# Mutating a minibinder against a bacterial short-chain dehydrogenase

Target, a bacterial short-chain dehydrogenase: MSGNTILVTGGASGIGLALAERFLKAGNTVINVSSGLAFTPMASAPVYSATKAAIHSFTMSLRYQAQKQNINVIEVAPPAVNTDLGGVGLHTFGEPLDDFADAVFAGFERNQLEIGYRMSERALRLSRDEIDETFQALNDRISGANH

Starting minibinder: MSFIMVPDMDDDKLSAVAVSTEDGSKVKLEVKLDGSAKVEVKGKNSEELKKLIELYAEQYLEVLKFVKKS

In silico complex, binder last:
């Protein structure tokens, strides 16, 4: 009997393990972790934001290449860890990691290939003009400036 | 083999975990840009799984190196 692989992670916040537990029956799967910052960068963390944007782009190419190997390649964009954007609420809901992982798997079951949660789901879906507006608002708020 | 792999790259390292759904073997990999690495393995087929995750990791690390040089 062939089966899938489950993760034990010491990575950022345990996202990997929570996701792996849900994807046990999904077939061979690579879950690249990006961020909402890939789409609306945080200017005070430009290299981190750039890294996540690069992962987003790389994931698109990897998914195309992996189709021939029957490997699911999905991108998961957790909400930004910087609470200034949405306050503490997203990070404090009961078991927020479990809620996030459940939502991601539900998106996969609906055939979504790029899956976010709350603000990162919005970031994934912004139009080009909306990105410009959101980027400015985000970074003005972080800097403490009112413009 | 059947696997789930979750690579998570930040601006100074790749953290990746893989688990075989065939027998529950697990690999946790953390590789920093300076070349230092931490690997934790568990399970009967963990060596095969480790080779697989390391092969994928090479591509992610090339991306990270490129970003950091920019």
């Amino acid at each position: 009997m062939s089966g899938n692989t489950i993760l034990v992670t010491g990575g950022a916040s345990g996202i990997g393990l929570a996701l792996a537990e849900r994807f046990l029956k999904a077939g061979n799967t690579v879950i690249n972790v990006s961020s909402g910052l890939a789409f609306t960068p945080m200017a005070s963390a430009p290299v981190y934001s750039a890294t996540k944007a690069a992962i987003h782009s790389f994931t698109m190419s990897l998914r195309y290449q992996a189709q021939k190997q029957n490997i699911n390649v999905i991108e998961v964009a957790p909400p930004a860890v910087n609470t200034d954007l949405g306050g503490v609420g997203l990070h404090t809901f009961g078991e927020p990691l479990d809620d996030f992982a459940d939502a991601v798997f539900a998106g996969f079951e609906r055939n979504q290939l790029e899956i976010g949660y709350r603000m990162s789901e919005r970031a994934l879906r912004l139009s080009r003009d909306e990105i410009d507006e959101t980027f400015q608002a985000l970074n003005d708020r972080i800097s403490g400036a009112n413009h | 083999m059947s696997f789930i792999m979750v690579p998570d790259m930040d601006d100074d390292k790749l953290s990746a975990v893989a688990v075989s759904t065939e027998d529950g073997s697990k690999v946790k990999l953390e590789v920093k840009l300076d070349g230092s690495a931490k690997v934790e393995v568990k399970g009967k087929n963990s060596e095969e799984l480790k080779k697989l995750i390391e092969l994928y990791a090479e591509q992610y690390l090339e991306v990270l190196k490129f970003v950091k040089k920019s």

Every structure and binding effect described here is computed, not measured.

1. V19I/Y60H is computed to be strongly unfavorable relative to the starting design, our first template. The binder's Tyr60 hydrogen-bonds to the target's Asn32 and rests against Asn32, Ile55 and Phe58. Histidine keeps the hydrogen bond but loses Ile55. The binder's Ile19 reaches target Ile6 and Val8, where valine had no stable partner. With two mutations together, neither can be blamed alone.

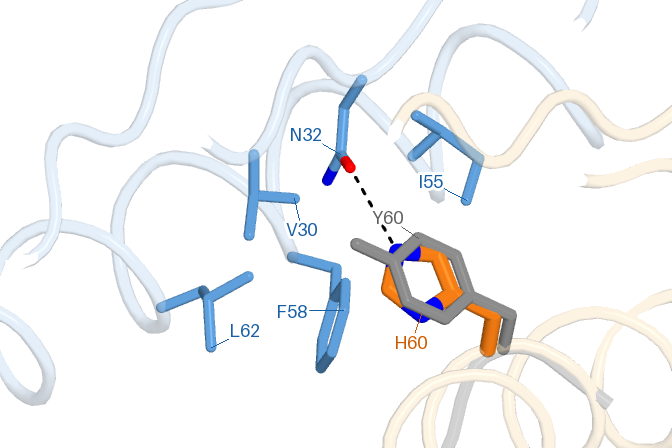
Y60H near target Asn32, Ile55 and Phe58, with the old side chain gray, the new one orange and target residues blue. Dashes in these pictures mark polar contacts in a single prediction; the description keeps to bonds found in a majority of the models.

2. V63A is expected to reduce affinity sharply. The template's Val63 lies against target Phe58, and the alanine candidate cannot be placed reliably on the target. Removing two methyl groups probably leaves a gap in the hydrophobic packing of the binder's helix.

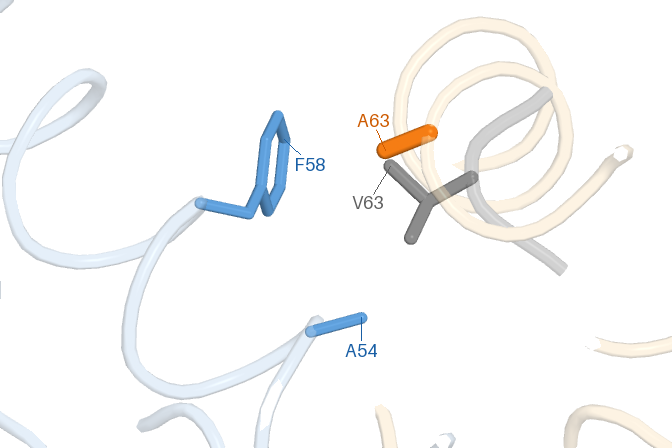
V63A beside target Ala54 and Phe58.

3. S2D/M9I is computed to be favorable and becomes the template. The binder's Asp2 settles against target Asn28, which serine only grazed. Ile9 preserves methionine's contacts with target Thr51 and Ile55 and the backbone hydrogen bond to Lys52. The binder also shifts, bringing its Ile4 onto target Leu24. Isoleucine's β-branched side chain suits a strand and may steady this one, but either mutation could account for the gain.

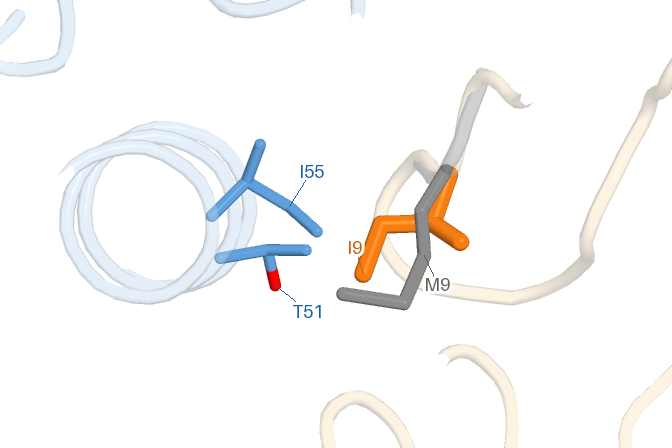
M9I with target Thr51 and Ile55.

4. With T21G, affinity is expected to be enhanced, so the template now carries S2D/M9I/T21G. Threonine in this binder loop pressed against target Leu24, whereas glycine hardly reaches it, and the binder's Phe3 loses touch with target Val30. Lost contacts do not explain a gain. Glycine may relieve crowding or let the loop turn more comfortably.

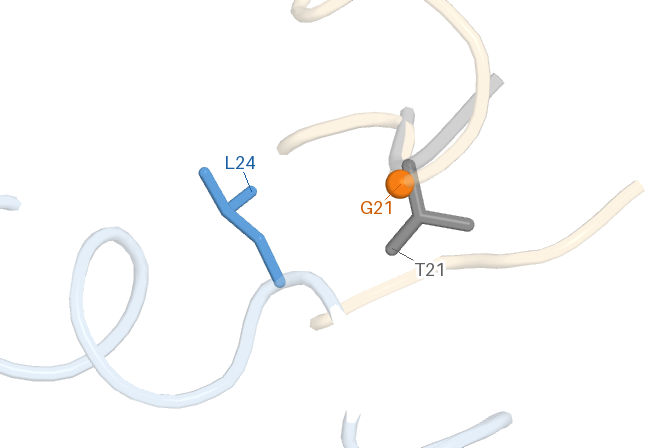
T21G next to target Leu24.

5. Y60H on its own is computed to be highly unfavorable. The binder's His60 still hydrogen-bonds to target Asn32 and touches Ile55, but no longer packs against Asn32 or Phe58. The hydrogen bond alone appears insufficient: tyrosine's larger, less polar ring probably matters for covering this patch. This mutation could also account for the first candidate's result.

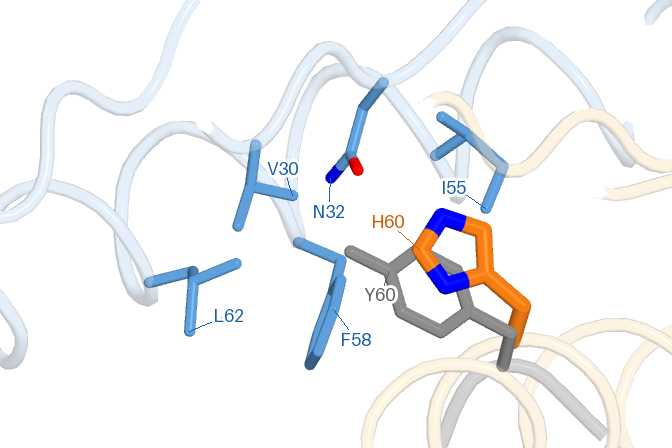
Y60H among target Asn32, Ile55 and Phe58.

6. A large reduction in affinity is expected from D2N/D11P. In the template, Asp2 only brushes target Asn28, while Asp11 lies against target Val47 and Tyr48. The candidate has no dependable binding geometry to compare. Each mutation removes a negative charge, and proline restricts the loop backbone, but the cause is unresolved.

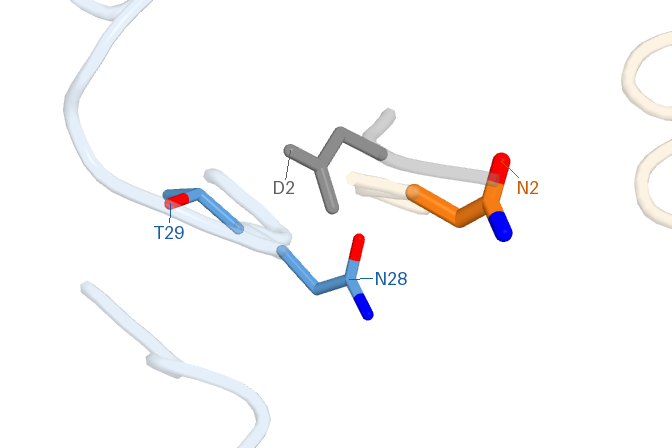
D2N near target Asn28 and Thr29, with the candidate overlaid on the template's pose.

7. I4A is computed to be roughly neutral, and the template is retained. The binder's Ile4 touches target Ala20, Phe23, Leu24 and Thr29, and alanine keeps all but Thr29. The binder's Val6 also picks up target Ala20, perhaps compensating. Even a residue with broad contacts can have bulk to spare.

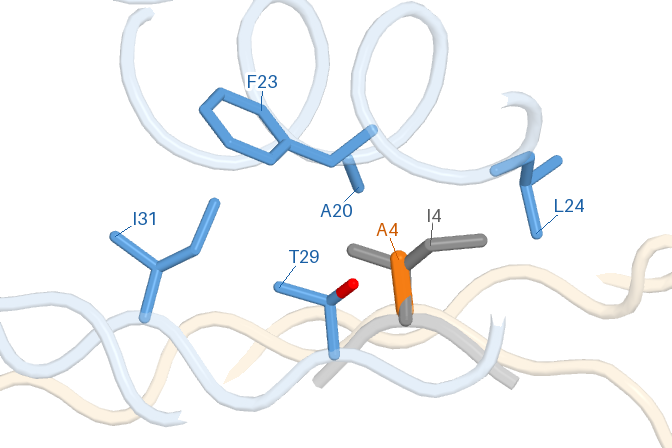
I4A facing target Ala20, Phe23, Leu24 and Thr29.

8. D2R is expected to leave affinity about where it was. The binder's Arg2 hydrogen-bonds to the backbone of target Leu24 and touches Gly27, in place of aspartate's faint contact with Asn28. At a flexible chain end, a new hydrogen bond may barely repay the cost of shedding water and ordering a long side chain. Charge at this position seems to matter little.

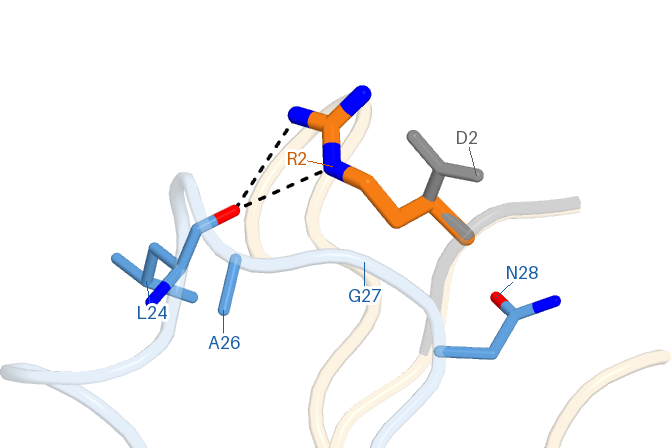
D2R near target Leu24, Gly27 and Asn28.

9. For D11E, the computed effect is negligible, so Asp11 stays. Glutamate in this binder loop meets the same target residues, Val47 and Tyr48. It preserves the charge, and its extra methylene finds no new partner.

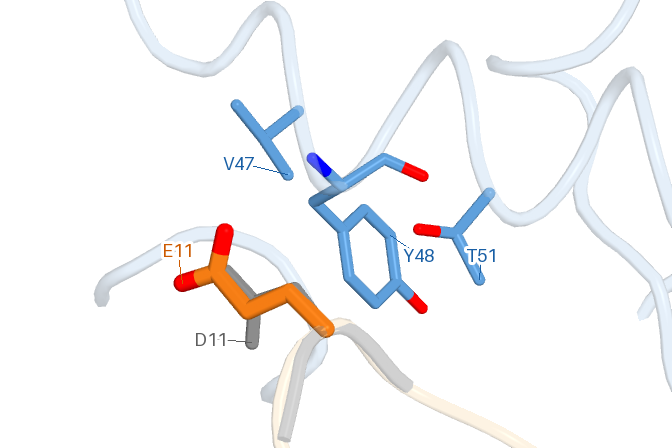
D11E beside target Val47 and Tyr48.

10. V19I/Y60H, now made in the current template, is expected to reduce affinity greatly. Here the binder's Val19 already touches target Ala20 and Leu24, and isoleucine does the same. His60 again keeps its hydrogen bond to target Asn32 while giving up packing on Asn32 and Phe58. Since Y60H alone behaves similarly, it is the likely cause, and V19I offers no rescue.

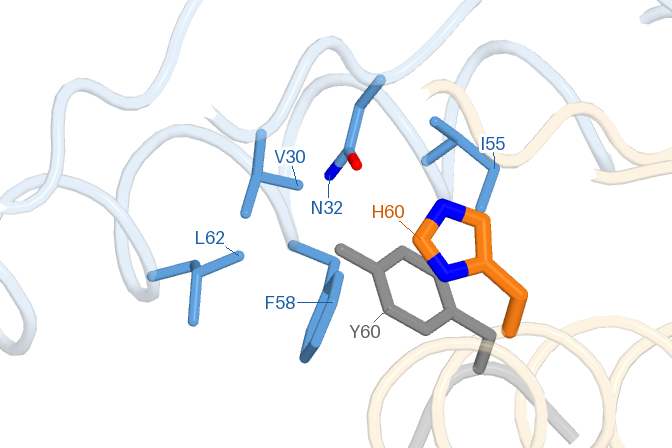
Y60H with target Asn32, Ile55 and Phe58.

11. V6F is computed to be very unfavorable. The binder's Val6 sits against target Gly16, Leu19 and Ile31. Phenylalanine keeps these and adds Ala20, but the binder's Val19 loses target Leu24. The ring may be too large for the space between the target's helix and strand, nudging the neighboring binder strand away. A longer set of contacts need not mean a better fit.

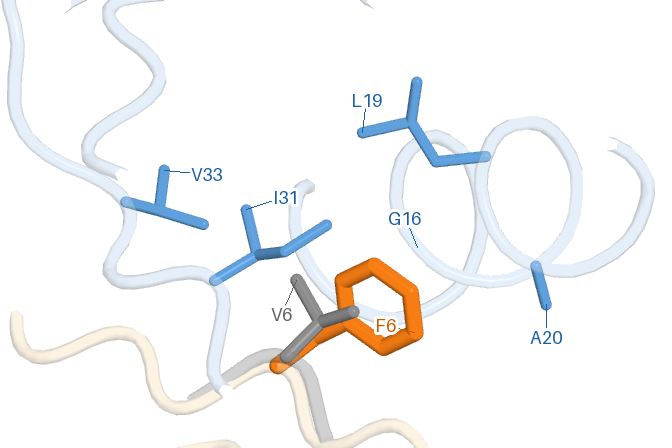
V6F among target Gly16, Leu19, Ala20 and Ile31.

12. Affinity is expected to be much reduced by F3V/D10E. The template's Phe3 packs against target Asn28 and makes backbone hydrogen bonds with Asn28 and Thr29, while its Asp10 touches target Tyr48. No trustworthy complex emerges for the candidate. Losing an aromatic ring is the larger chemical change, but the two effects cannot be separated.

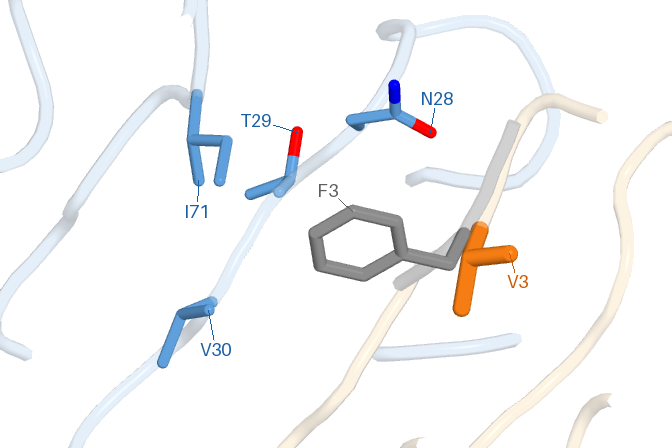
F3V near target Asn28, Thr29 and Val30.

13. V67Y is computed to be strongly unfavorable. Val67, on the binder's helix, fits against target Ala50 and Thr51. With tyrosine, the binder's placement becomes uncertain. Such short target side chains bring the two helices close together, probably leaving no room for a large ring.

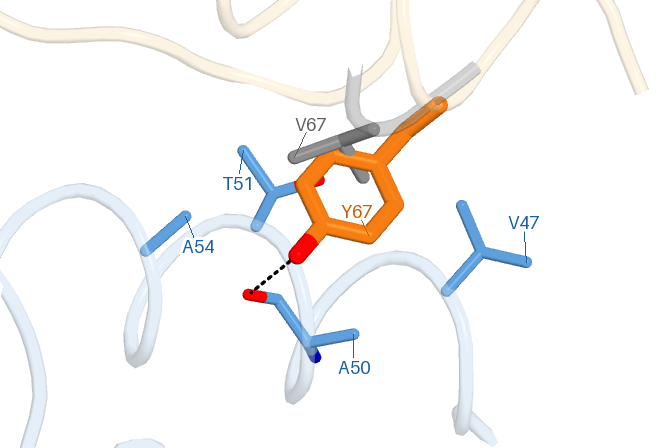
V67Y facing target Ala50 and Thr51.

14. M5Q/V17L is expected to reduce affinity severely, and it yields no convincing bound arrangement. The template's Met5 pairs through its backbone with target Thr29 and Ile31, and its Val17 lies against target Gly16 and Leu17. Glutamine could form the same backbone bonds, so any harm from it may be indirect. Leucine may fit poorly so near the target's helix. Neither explanation is tested separately.

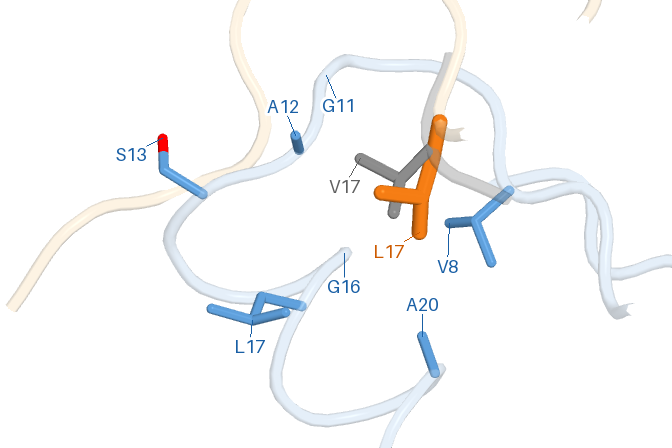
V17L beside target Gly16 and Leu17.

15. The pair M5L/V6A is computed to be markedly unfavorable. The binder's Leu5 maintains the backbone pairing with target Thr29 and Ile31 and adds a contact with Val30. Its Ala6, however, retains only target Gly16, losing Leu19 and Ile31. Together with V6F, this suggests that position 6 needs a medium-sized side chain, although M5L may contribute to the loss.

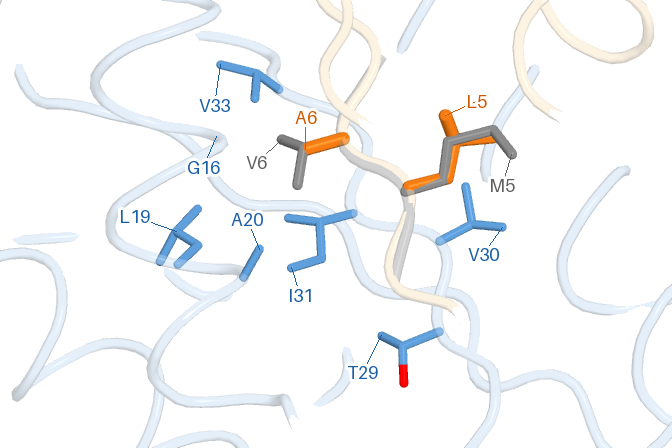
M5L/V6A with target Gly16, Leu19, Thr29, Val30 and Ile31.

16. I4V/Y60L is expected to reduce affinity by a wide margin. The binder's Val4 keeps all of isoleucine's partners, whereas Leu60 holds only target Phe58, losing Ile55 and the hydrogen bond to Asn32. The binder's Tyr56 takes up bonding to Asn32, apparently without making up the deficit. Because position 4 tolerates even alanine, Y60L is the likelier cause.

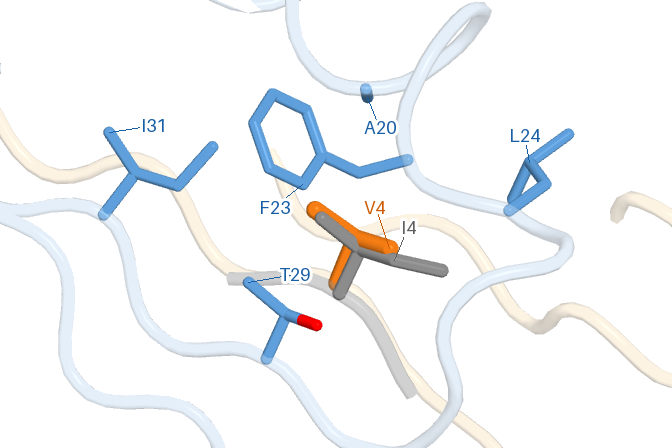
I4V facing target Ala20, Phe23, Leu24 and Thr29.

17. G21F is computed to be unfavorable. The new ring reaches target Phe23 and Leu24, but the binder's Ile4 and Val19 both lose Leu24. Phenylalanine thus seems to displace existing packing. Glycine fares better than both threonine and phenylalanine here, consistent with a loop that needs little bulk or an unusually free backbone.

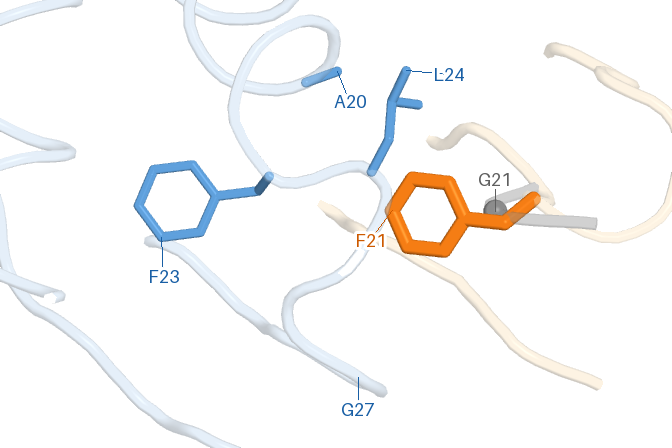
G21F near target Phe23 and Leu24.

18. For F3I/Y60N, a steep reduction in affinity is expected, and no reliable pose is found. The pair removes the binder's aromatic ring beside target Asn28 as well as the one spanning target Asn32, Ile55 and Phe58. Asparagine can hydrogen-bond but is probably too short and polar to replace tyrosine. Earlier results at position 60 make Y60N suspect, without clearing F3I.

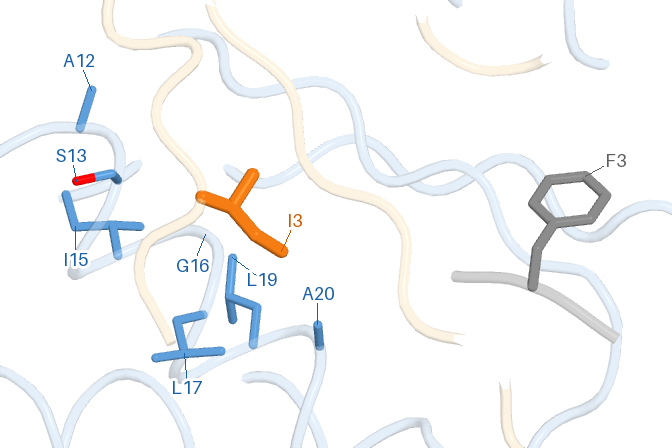
F3I in the candidate overlaid on the template's pose, with target residues including Gly16, Leu19 and Ala20 drawn.

19. P7I/D11P is computed to be about neutral and is not carried forward. The binder's Ile7 gives up proline's contact with target Val30 but adds backbone pairing with Ile31 to that with Val33, as its free amide NH allows. Pro11 keeps aspartate's contacts with target Val47 and Tyr48. Proline is therefore tolerated at position 11 in this context, so it cannot simply be blamed for the D2N/D11P result.

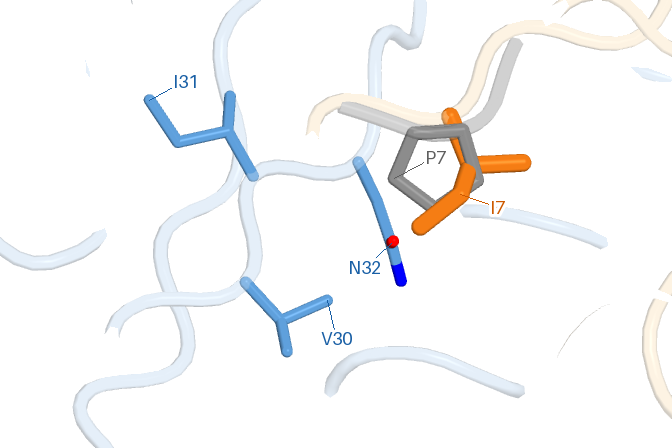
P7I alongside target Val30, Ile31 and Asn32.

The best design carries S2D/M9I/T21G. It has a confidently modelled interface and is computed to be far more favorable than the start.

Final minibinder: MDFIMVPDIDDDKLSAVAVSGEDGSKVKLEVKLDGSAKVEVKGKNSEELKKLIELYAEQYLEVLKFVKKS

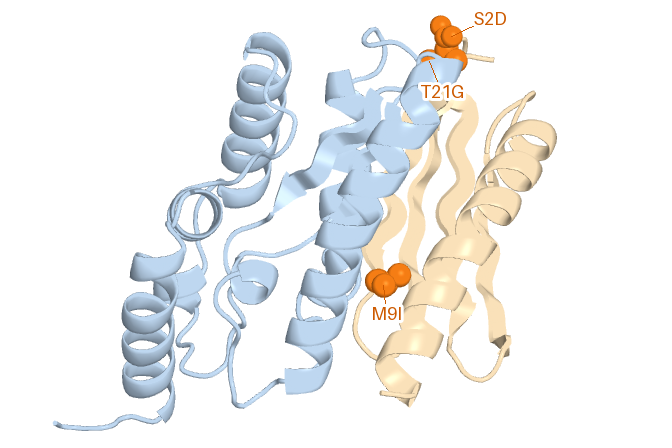
The final complex, with the target pale blue, the binder pale orange and side chains that differ from the start shown as orange spheres.

For this target, the predictions favor a binder whose first strand pairs with the target strand running from Thr29 to Val33, using the backbone of binder residues 3, 5 and 7. Along that binder strand, they favor a medium-sized hydrophobic residue such as Val6 against target Gly16, Leu19 and Ile31. The best design also has Asp8 in a salt bridge with target Lys52, though this was never varied, and Ile9 against target Thr51 and Ile55. Binder Phe3, Met5 and Val17 are prudent to keep, although they were changed only in pairs.

On the binder's helix, the predictions favor Tyr60, which combines a hydrogen bond to target Asn32 with aromatic packing on Ile55 and Phe58. They also favor compact hydrophobic side chains at Val63, against target Ala54 and Phe58, and at Val67, against target Ala50 and Thr51. Glycine is preferred at binder position 21, near target Leu24, while positions 2, 4 and 11 accept some variation.

The changes to avoid, by these predictions, are replacing Tyr60 with a smaller residue, trimming Val63 to alanine, and putting large rings at binder positions 6, 21 or 67. Here, a side chain that fits the available space appears to matter more than one that adds contacts.